Engineer: The target is an SgcJ/EcaC family oxidoreductase from Streptomyces antibioticus.

Target sequence: MNIDTADIKAIEAIVATAERTQRAKDAEGFLALFHPDALWTTAHGKVLIGFDAIAEFTRTVLPAANWDGDVTYEAIHIEFLRPDVAAVKIRQIYHATEGDSEGSPLYVMTKQADGTWLLHAGQNTEVRV

Starting minibinder: SARRERIRRIAEHLVELAIEYNGDPDPGEEAIEEFLDEYGAEIYPSVSEELMAEVYEEALKVYRERQ

A model of the two together, with the target as the first chain:
């Protein structure tokens, strides 16, 4: 399977957009990344099935979230499971007055018929120190 | 104490959010608890489970004082 550099760049752009929208507490910008059938589990075990559940949760939490705007998302590894399916390991750091938090999510992204990539699944895990 | 002040500050913020979320200045204790259970740790992801449990107890006191 030949890996397309344009697909790697698109996946990296999704991670960068996720970082930027989380940093800005931009719920709609973050939600625009999602597949309508996405499956999501937060670092604290909240299970969200489908876009409507993800949207309700995101619109409630993200604008109210307690971080100071220093958010970093790093794509640690991109693994193409199929030409149109990628598993992406990410390291997330959120800085807040109440302290820092770290997440170690697995994102599954899928390439749509029009060539765009979307977040199709996410399973996050809180990194404990 | 600084720890008690931190717990109180977080609890006050979460109660305000819960009232706003419910669109009701007096949604009842069950509605406050449901909001905290659903969203509290996600709004404050760096707060430990132990500290958050104390925050939840304090939030009910904050809510009762506002009534």
């Amino acid at each position: 399977m030949n890996i397309d550099t344009a697909d790697i760049k698109a996946i990296e752009a999704i991670v960068a957009t996720a970082e930027r929208t989380q940093r800005a507490k931009d719920a709609e910008g973050f939600l625009a990344l999602f597949h309508p059938d996405a499956l999501w589990t937060t670092a604290h075990g909240k299970v969200l099935i489908g876009f409507d559940a993800i949207a309700e949760f995101t619109r409630t939490v993200l604008p109210a979230a307690n971080w100071d705007g220093d958010v970093t998302y790093e794509a640690i590894h991109i693994e193409f499971l199929r030409p149109d399916v990628a598993a992406v390991k990410i390291r997330q750091i959120y800085h807040a007055t109440e302290g820092d938090s770290e997440g170690s999510p697995l994102y599954v992204m899928t390439k749509q018929a029009d060539g765009t990539w979307l977040l199709h699944a996410g399973q996050n895990t809180e990194v404990r120190v | 104490s600084a720890r008690r002040e931190r717990i109180r500050r977080i609890a006050e913020h979460l109660v305000e959010l819960a009232i706003e979320y419910n669109g009701d200045p007096d949604p009842g204790e069950e509605a406050i608890e449901e909001f905290l259970d659903e969203y509290g740790a996600e709004i404050y992801p760096s707060v430990s489970e132990e500290l958050m449990a104390e925050v939840y107890e304090e939030a009910l006191k904050v809510y009762r004082e506002r009534q």

None of these binders has been made or tested; all structures and binding outcomes are predictions.

Engineer: Can you tell me how binding shifts, if at all, with L17D/E42M?

Analyst: Predicted binding drops sharply. The binder's Leu17, in helix 1, rests against target Ala64, while Glu42, in helix 2, hydrogen-bonds to target Thr42 and His44. This candidate has no reliable placement. Charging a hydrophobic contact and removing those bonds could both hurt.

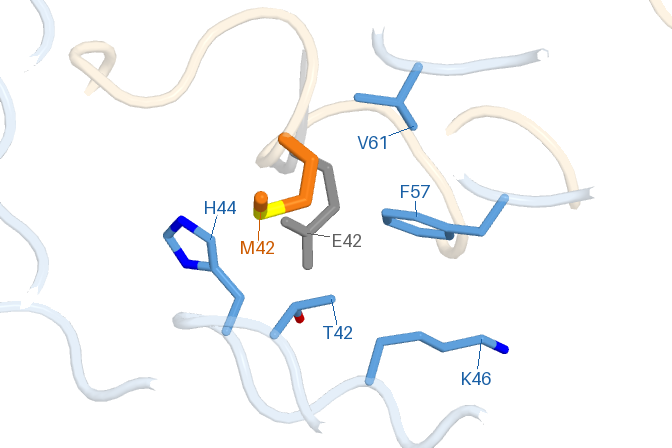
E42M beside target Thr42, His44 and Phe57, with the old side chain gray, the new one orange and target residues blue. Only one of the repeated predictions is pictured each time, with dashes for its possible hydrogen bonds; the text follows the consensus of the predictions, so the two can differ.

Engineer: Does S46Q/E49L make the binder less effective?

Analyst: No, it is predicted to be equally effective, so neither mutation stays. The binder's loop residue Ser46 hydrogen-bonds to the backbone of target Glu98 and Gly99; glutamine bonds to the backbone of target Asn66 instead, perhaps an even trade. Position 49, in helix 3, makes no lasting contact either way.

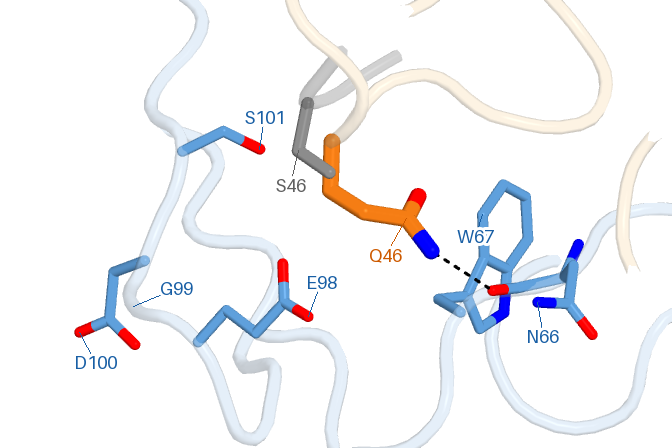
S46Q with target Asn66, Glu98 and Gly99.

Engineer: Is the binder worse after I43Y than the best design so far?

Analyst: Yes, it is expected to bind worse. The binder's Ile43 ends helix 2, nestling against target Val61 and Ala64 and bonding backbone to backbone with target Asn66. Tyrosine leaves the placement uncertain; its ring may be too bulky.

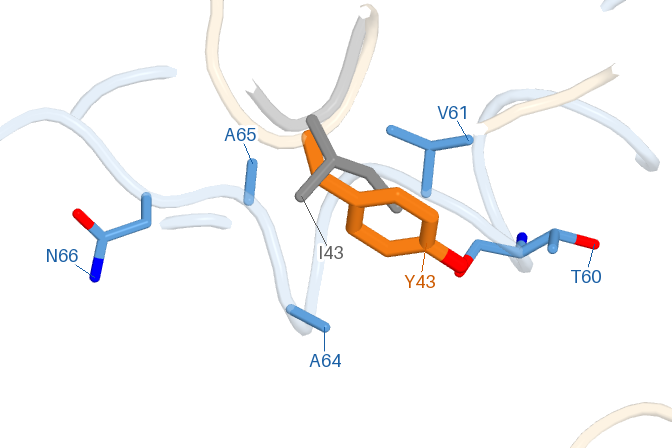
I43Y with target Val61, Ala64 and Asn66.

Engineer: How does binding shift with I43M?

Analyst: Downward in the prediction, again without a dependable pose. Methionine is hydrophobic but flexible, so target Val61 and Ala64 may prefer isoleucine's compact, branched shape.

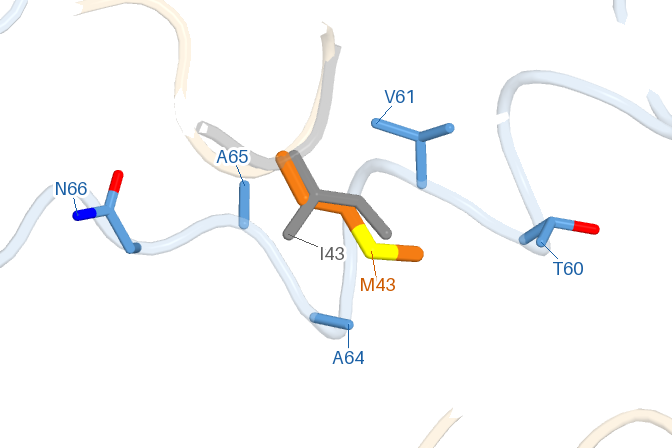
I43M with target Val61, Ala64 and Asn66.

Engineer: Does Y39Q render the binder less effective?

Analyst: Yes, far less, by prediction. The binder's Tyr39, in helix 2, covers Phe57, Thr60 and Val61 on a target helix. Glutamine yields no convincing complex, plausibly because a polar amide cannot replace a ring on that largely hydrophobic patch.

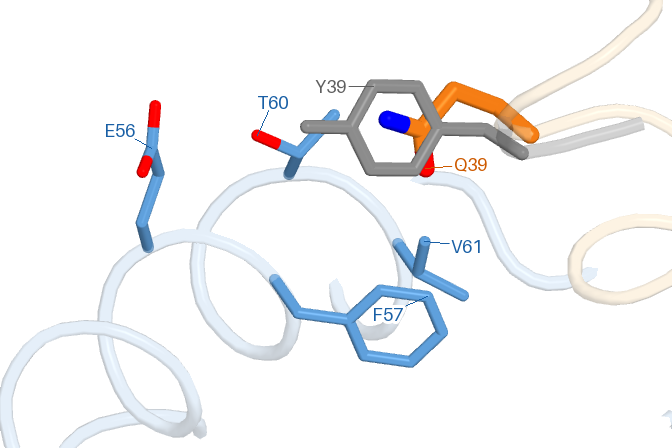
Y39Q with target Phe57, Thr60 and Val61.

Engineer: Is it a worse binder after I10L?

Analyst: Yes, computed binding is weaker, and the pose is uncertain. The binder's Ile10, in helix 1, leans on Glu98 in a target loop. That contact doesn't explain why such a conservative mutation matters.

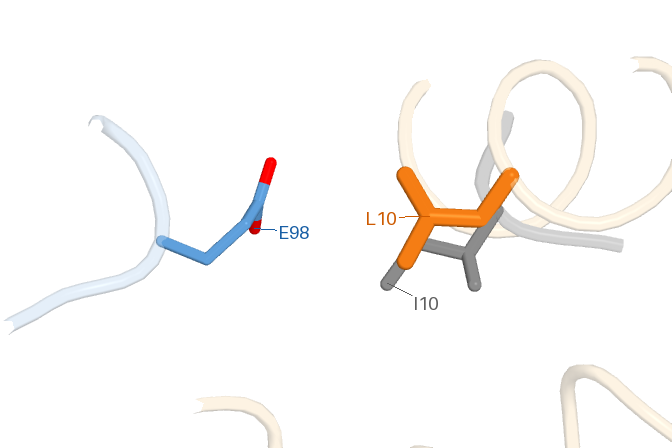
I10L with target Glu98.

Engineer: Which way, if any, does F35L/E42R move binding?

Analyst: Steeply downward in the model, with no trustworthy placement. In the binder's helix 2, Phe35 lies against target Thr60 and Glu42 bonds to target Thr42 and His44. Arginine may be repelled by nearby target Lys46, but losing the phenylalanine ring could also contribute.

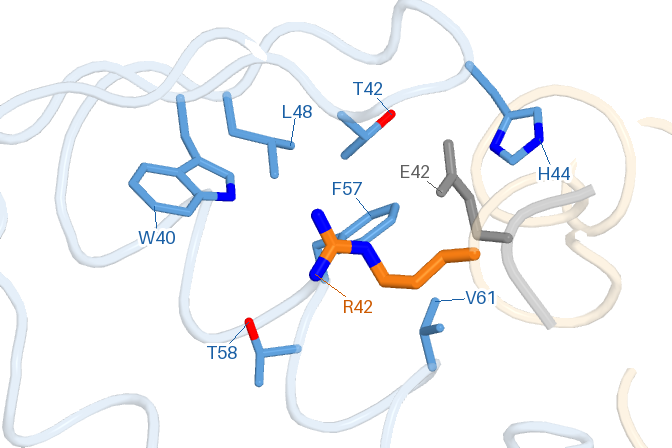
E42R laid onto the earlier design's pose, with target Thr42, His44, Phe57 and Val61.

Engineer: Does Y39N make it less effective?

Analyst: Yes, predicted binding weakens and no clear pose emerges. Like glutamine, asparagine probably offers too little nonpolar surface for target Phe57 and Val61. The starting sequence remains the best design so far.

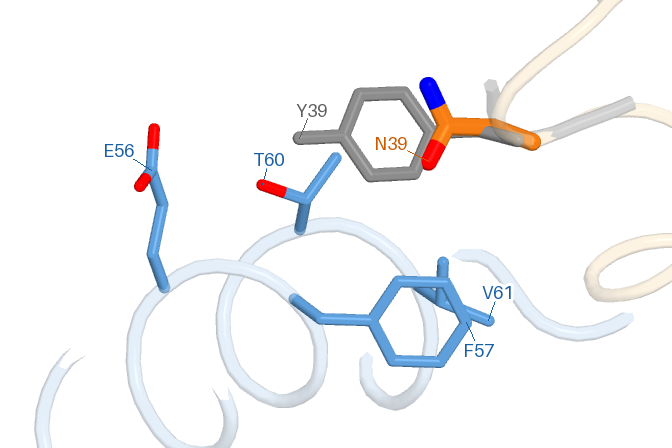
Y39N with target Phe57, Thr60 and Val61.

Engineer: Is the binder worse after A41D?

Analyst: No, it is predicted to bind better, so A41D carries forward. The binder's Ala41, in helix 2, touches target His44; aspartate keeps that contact and adds a salt bridge to target Lys46. Binder Glu42 also pairs with that lysine, while binder Glu38 trades its salt bridge there for a backbone hydrogen bond. This charge arrangement apparently outweighs binder Arg6 losing its bond to target Glu98's backbone.

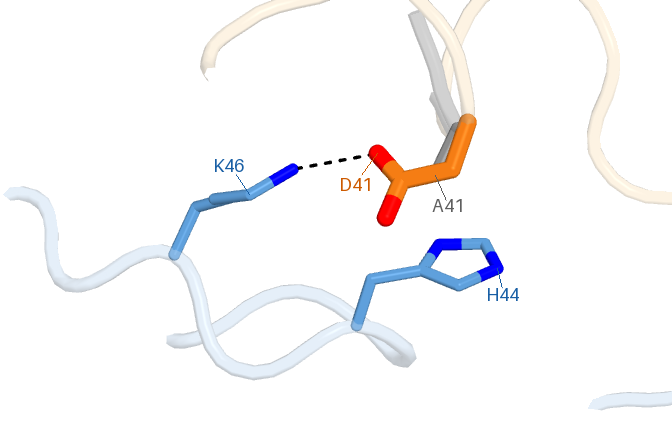
A41D with target His44 and Lys46.

Engineer: How does binding shift with I10R?

Analyst: It is computed to shift downward. The binder's Ile10 now only grazes target Glu98, and arginine forms a salt bridge there. However, binder Glu38 and Glu42 lose their bonds to target Lys46, which may cost more than the new pairing gains.

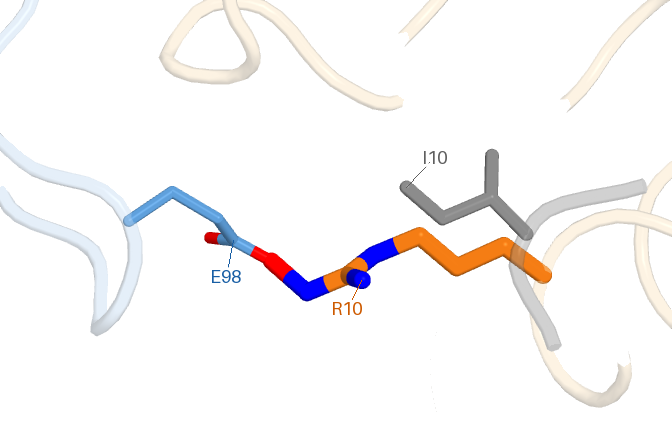
I10R with target Glu98.

Engineer: Does E38N/E42D render the binder less effective?

Analyst: No, more effective in the prediction, and both mutations are kept. In the binder's helix 2, Asn38 retains the backbone hydrogen bond to target Lys46 but leaves target Phe57. Asp42 keeps the salt bridge to target Lys46 and the bond to target His44, though here it misses target Thr42. Less crowding of negative charge or a shorter, less flexible acid might help; neither mutation can be credited alone.

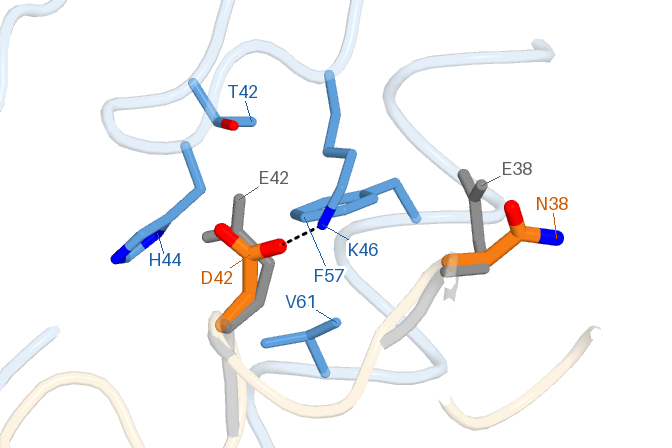
E38N/E42D with target Thr42, His44, Lys46 and Phe57.

Engineer: Is F35W/V47L a worse binder than the best design so far?

Analyst: Yes, it is expected to bind worse. The binder's Trp35 meets target Thr60 as phenylalanine does, and Leu47, in the loop, presses on target Glu98 where valine only brushes it. These contacts don't account for the decline.

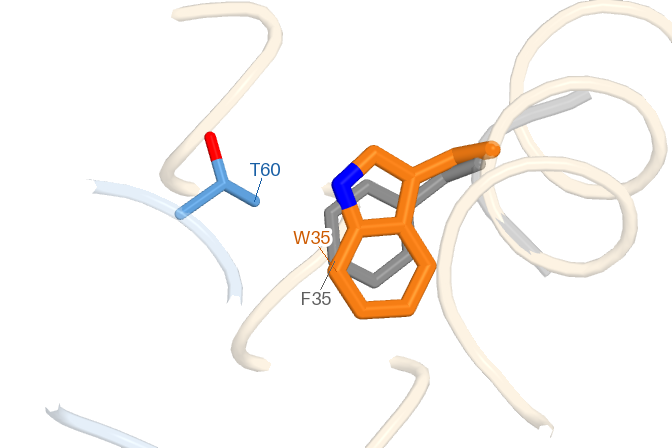
F35W with target Thr60.

Engineer: What shift, if any, comes with D42H?

Analyst: A predicted downward one. Histidine still fits against target Phe57 and Val61, and hydrogen-bonds to target Thr42 instead of His44. But the salt bridge to target Lys46 disappears, and binder Asn38 and Asp41 release that lysine too. An acid at binder position 42 seems to hold this network together.

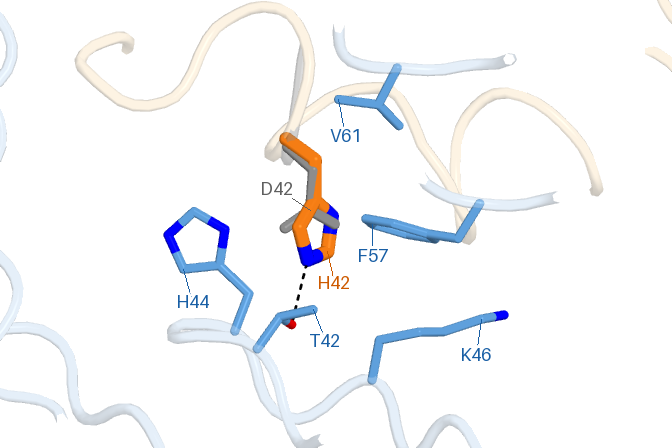
D42H with target Thr42, His44 and Lys46.

Engineer: Does H13R make the binder less effective?

Analyst: No, it is modelled as more effective and joins the best design so far. The binder's His13, in helix 1, scarcely reaches target Ala64. The longer arginine hydrogen-bonds to that residue's backbone, probably exploiting an exposed carbonyl at the end of the target helix.

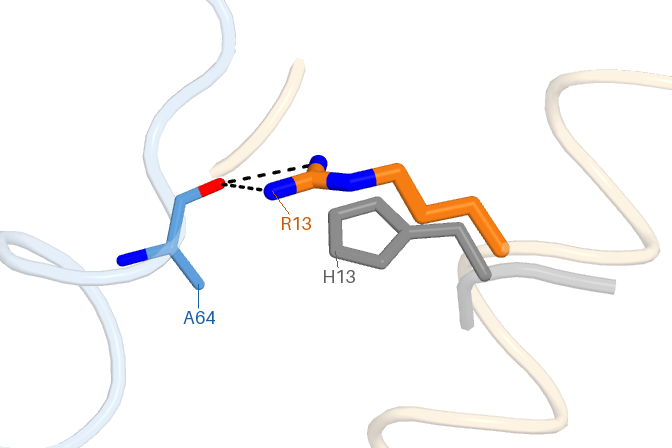
H13R with target Ala64.

Engineer: Is the binder worse after I10E/I43L?

Analyst: Yes, predicted binding is far worse. The binder's Glu10 gains a hydrogen bond to target Asn66, and Leu43 preserves isoleucine's contacts. Yet binder Arg6, Phe35 and Asn38 lose interactions with target Glu98, Thr60 and Lys46, respectively. Repulsion from target Glu98 or leucine's different shape could be responsible.

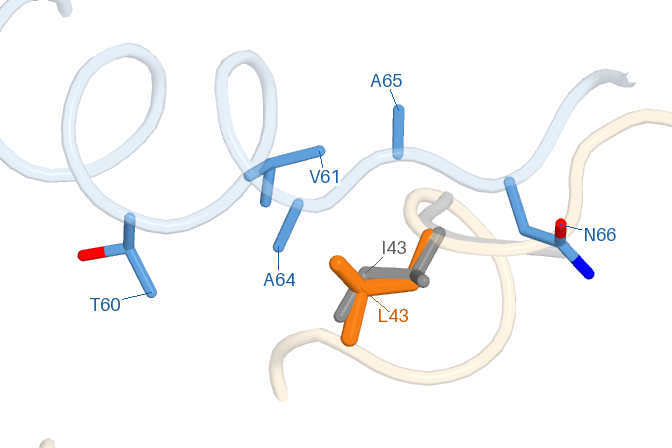
I43L with target Val61, Ala64 and Asn66.

Engineer: How does binding shift with D41S/S46T?

Analyst: Predicted binding holds level, and the pair isn't adopted. The binder's Ser41 still touches target His44 but loses the salt bridge to target Lys46. Binder Thr46 keeps the bond to target Gly99's backbone, adds one to target Asn66 and reaches target Tyr94, Ala96 and Ser101. Loss and gain may cancel.

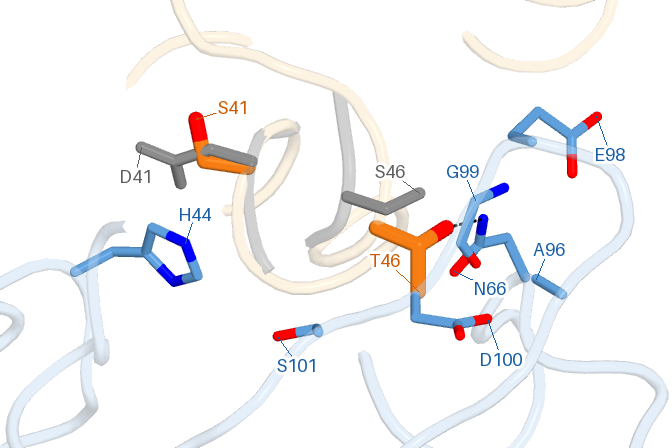
D41S/S46T with target His44, Asn66, Gly99 and Ser101.

Engineer: Does N38M/Y39L render it less effective?

Analyst: Yes, the model makes it far less effective. The binder's Met38 loses the backbone bond to target Lys46, and Asp41 loses its salt bridge. Binder Leu39 touches the same residues as tyrosine, but binder Phe35 and Ile43 slip off target Thr60 and Val61. The smaller side chain may loosen this patch, though methionine could share the blame.

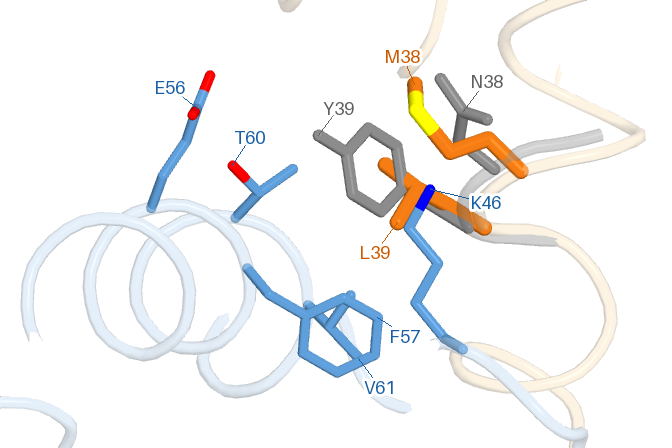
N38M/Y39L with target Lys46, Phe57, Thr60 and Val61.

Engineer: Is it a worse binder after N38F?

Analyst: No, it is expected to bind about the same, so binder Asn38 stays. Phenylalanine keeps the backbone bond to target Lys46 and adds packing against target Lys46, Leu48 and Phe57. The position evidently tolerates bulk without profiting from it.

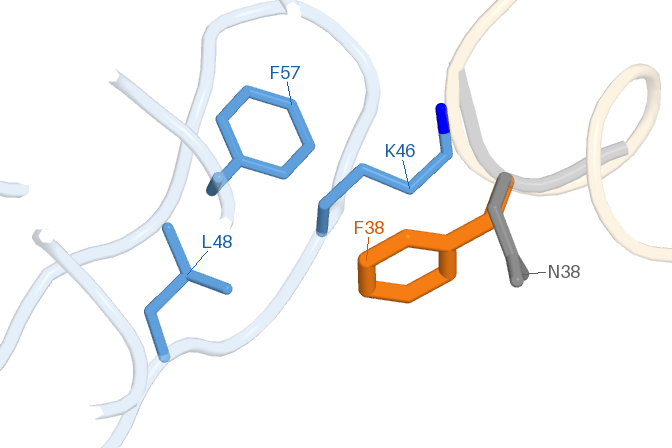
N38F with target Lys46, Leu48 and Phe57.

Engineer: Does binding shift with S46H?

Analyst: Not appreciably in the prediction, so binder Ser46 stays. Histidine exchanges the hydrogen bond to target Gly99's backbone for one to target Asn66, and lies against target Glu98 and Gly99. This loop position seems to have interchangeable partners.

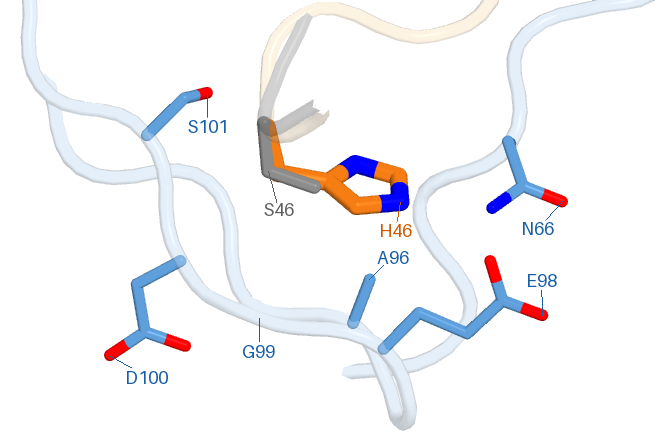
S46H with target Asn66, Glu98 and Gly99.

Engineer: Which design comes out best overall?

Analyst: The one carrying H13R/E38N/A41D/E42D. It is predicted to bind far better than the start, with a confidently modelled interface.

Final sequence: SARRERIRRIAERLVELAIEYNGDPDPGEEAIEEFLDNYGDDIYPSVSEELMAEVYEEALKVYRERQ

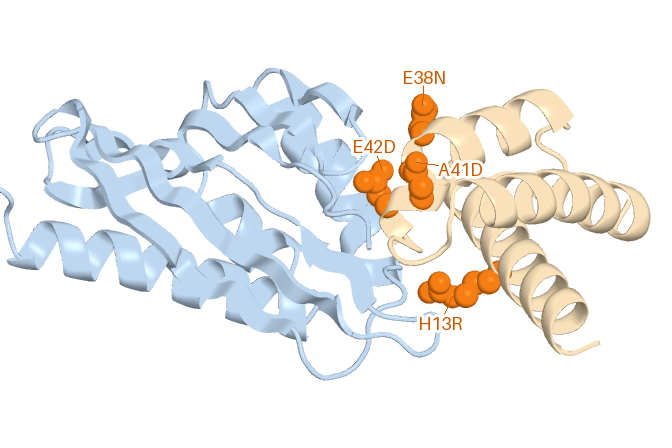
The final complex, with the target pale blue, the binder pale orange and side chains that differ from the start as orange spheres.

Engineer: What does this target want from a binder?

Analyst: The predictions favor hydrophobic cover for the target helix bearing Phe57, Thr60, Val61 and Ala64: an aromatic ring at binder position 39 and isoleucine at 43, flanked by binder Leu17, Tyr21 and Phe35. They also favor aspartates at binder positions 41 and 42, facing target His44 and Lys46, and arginine at 13, reaching target Ala64's backbone. Binder Arg6 and Arg9 engage target Glu98, though no candidate varies them.

Binder position 46 accepts several polar side chains, and 38 takes asparagine or phenylalanine with its backbone bond intact. The predictions argue against polar amides at 39, losing the acid at 42, or replacing the isoleucines at 10 and 43. Above all, they discourage gaining a contact at the expense of the network around target Lys46.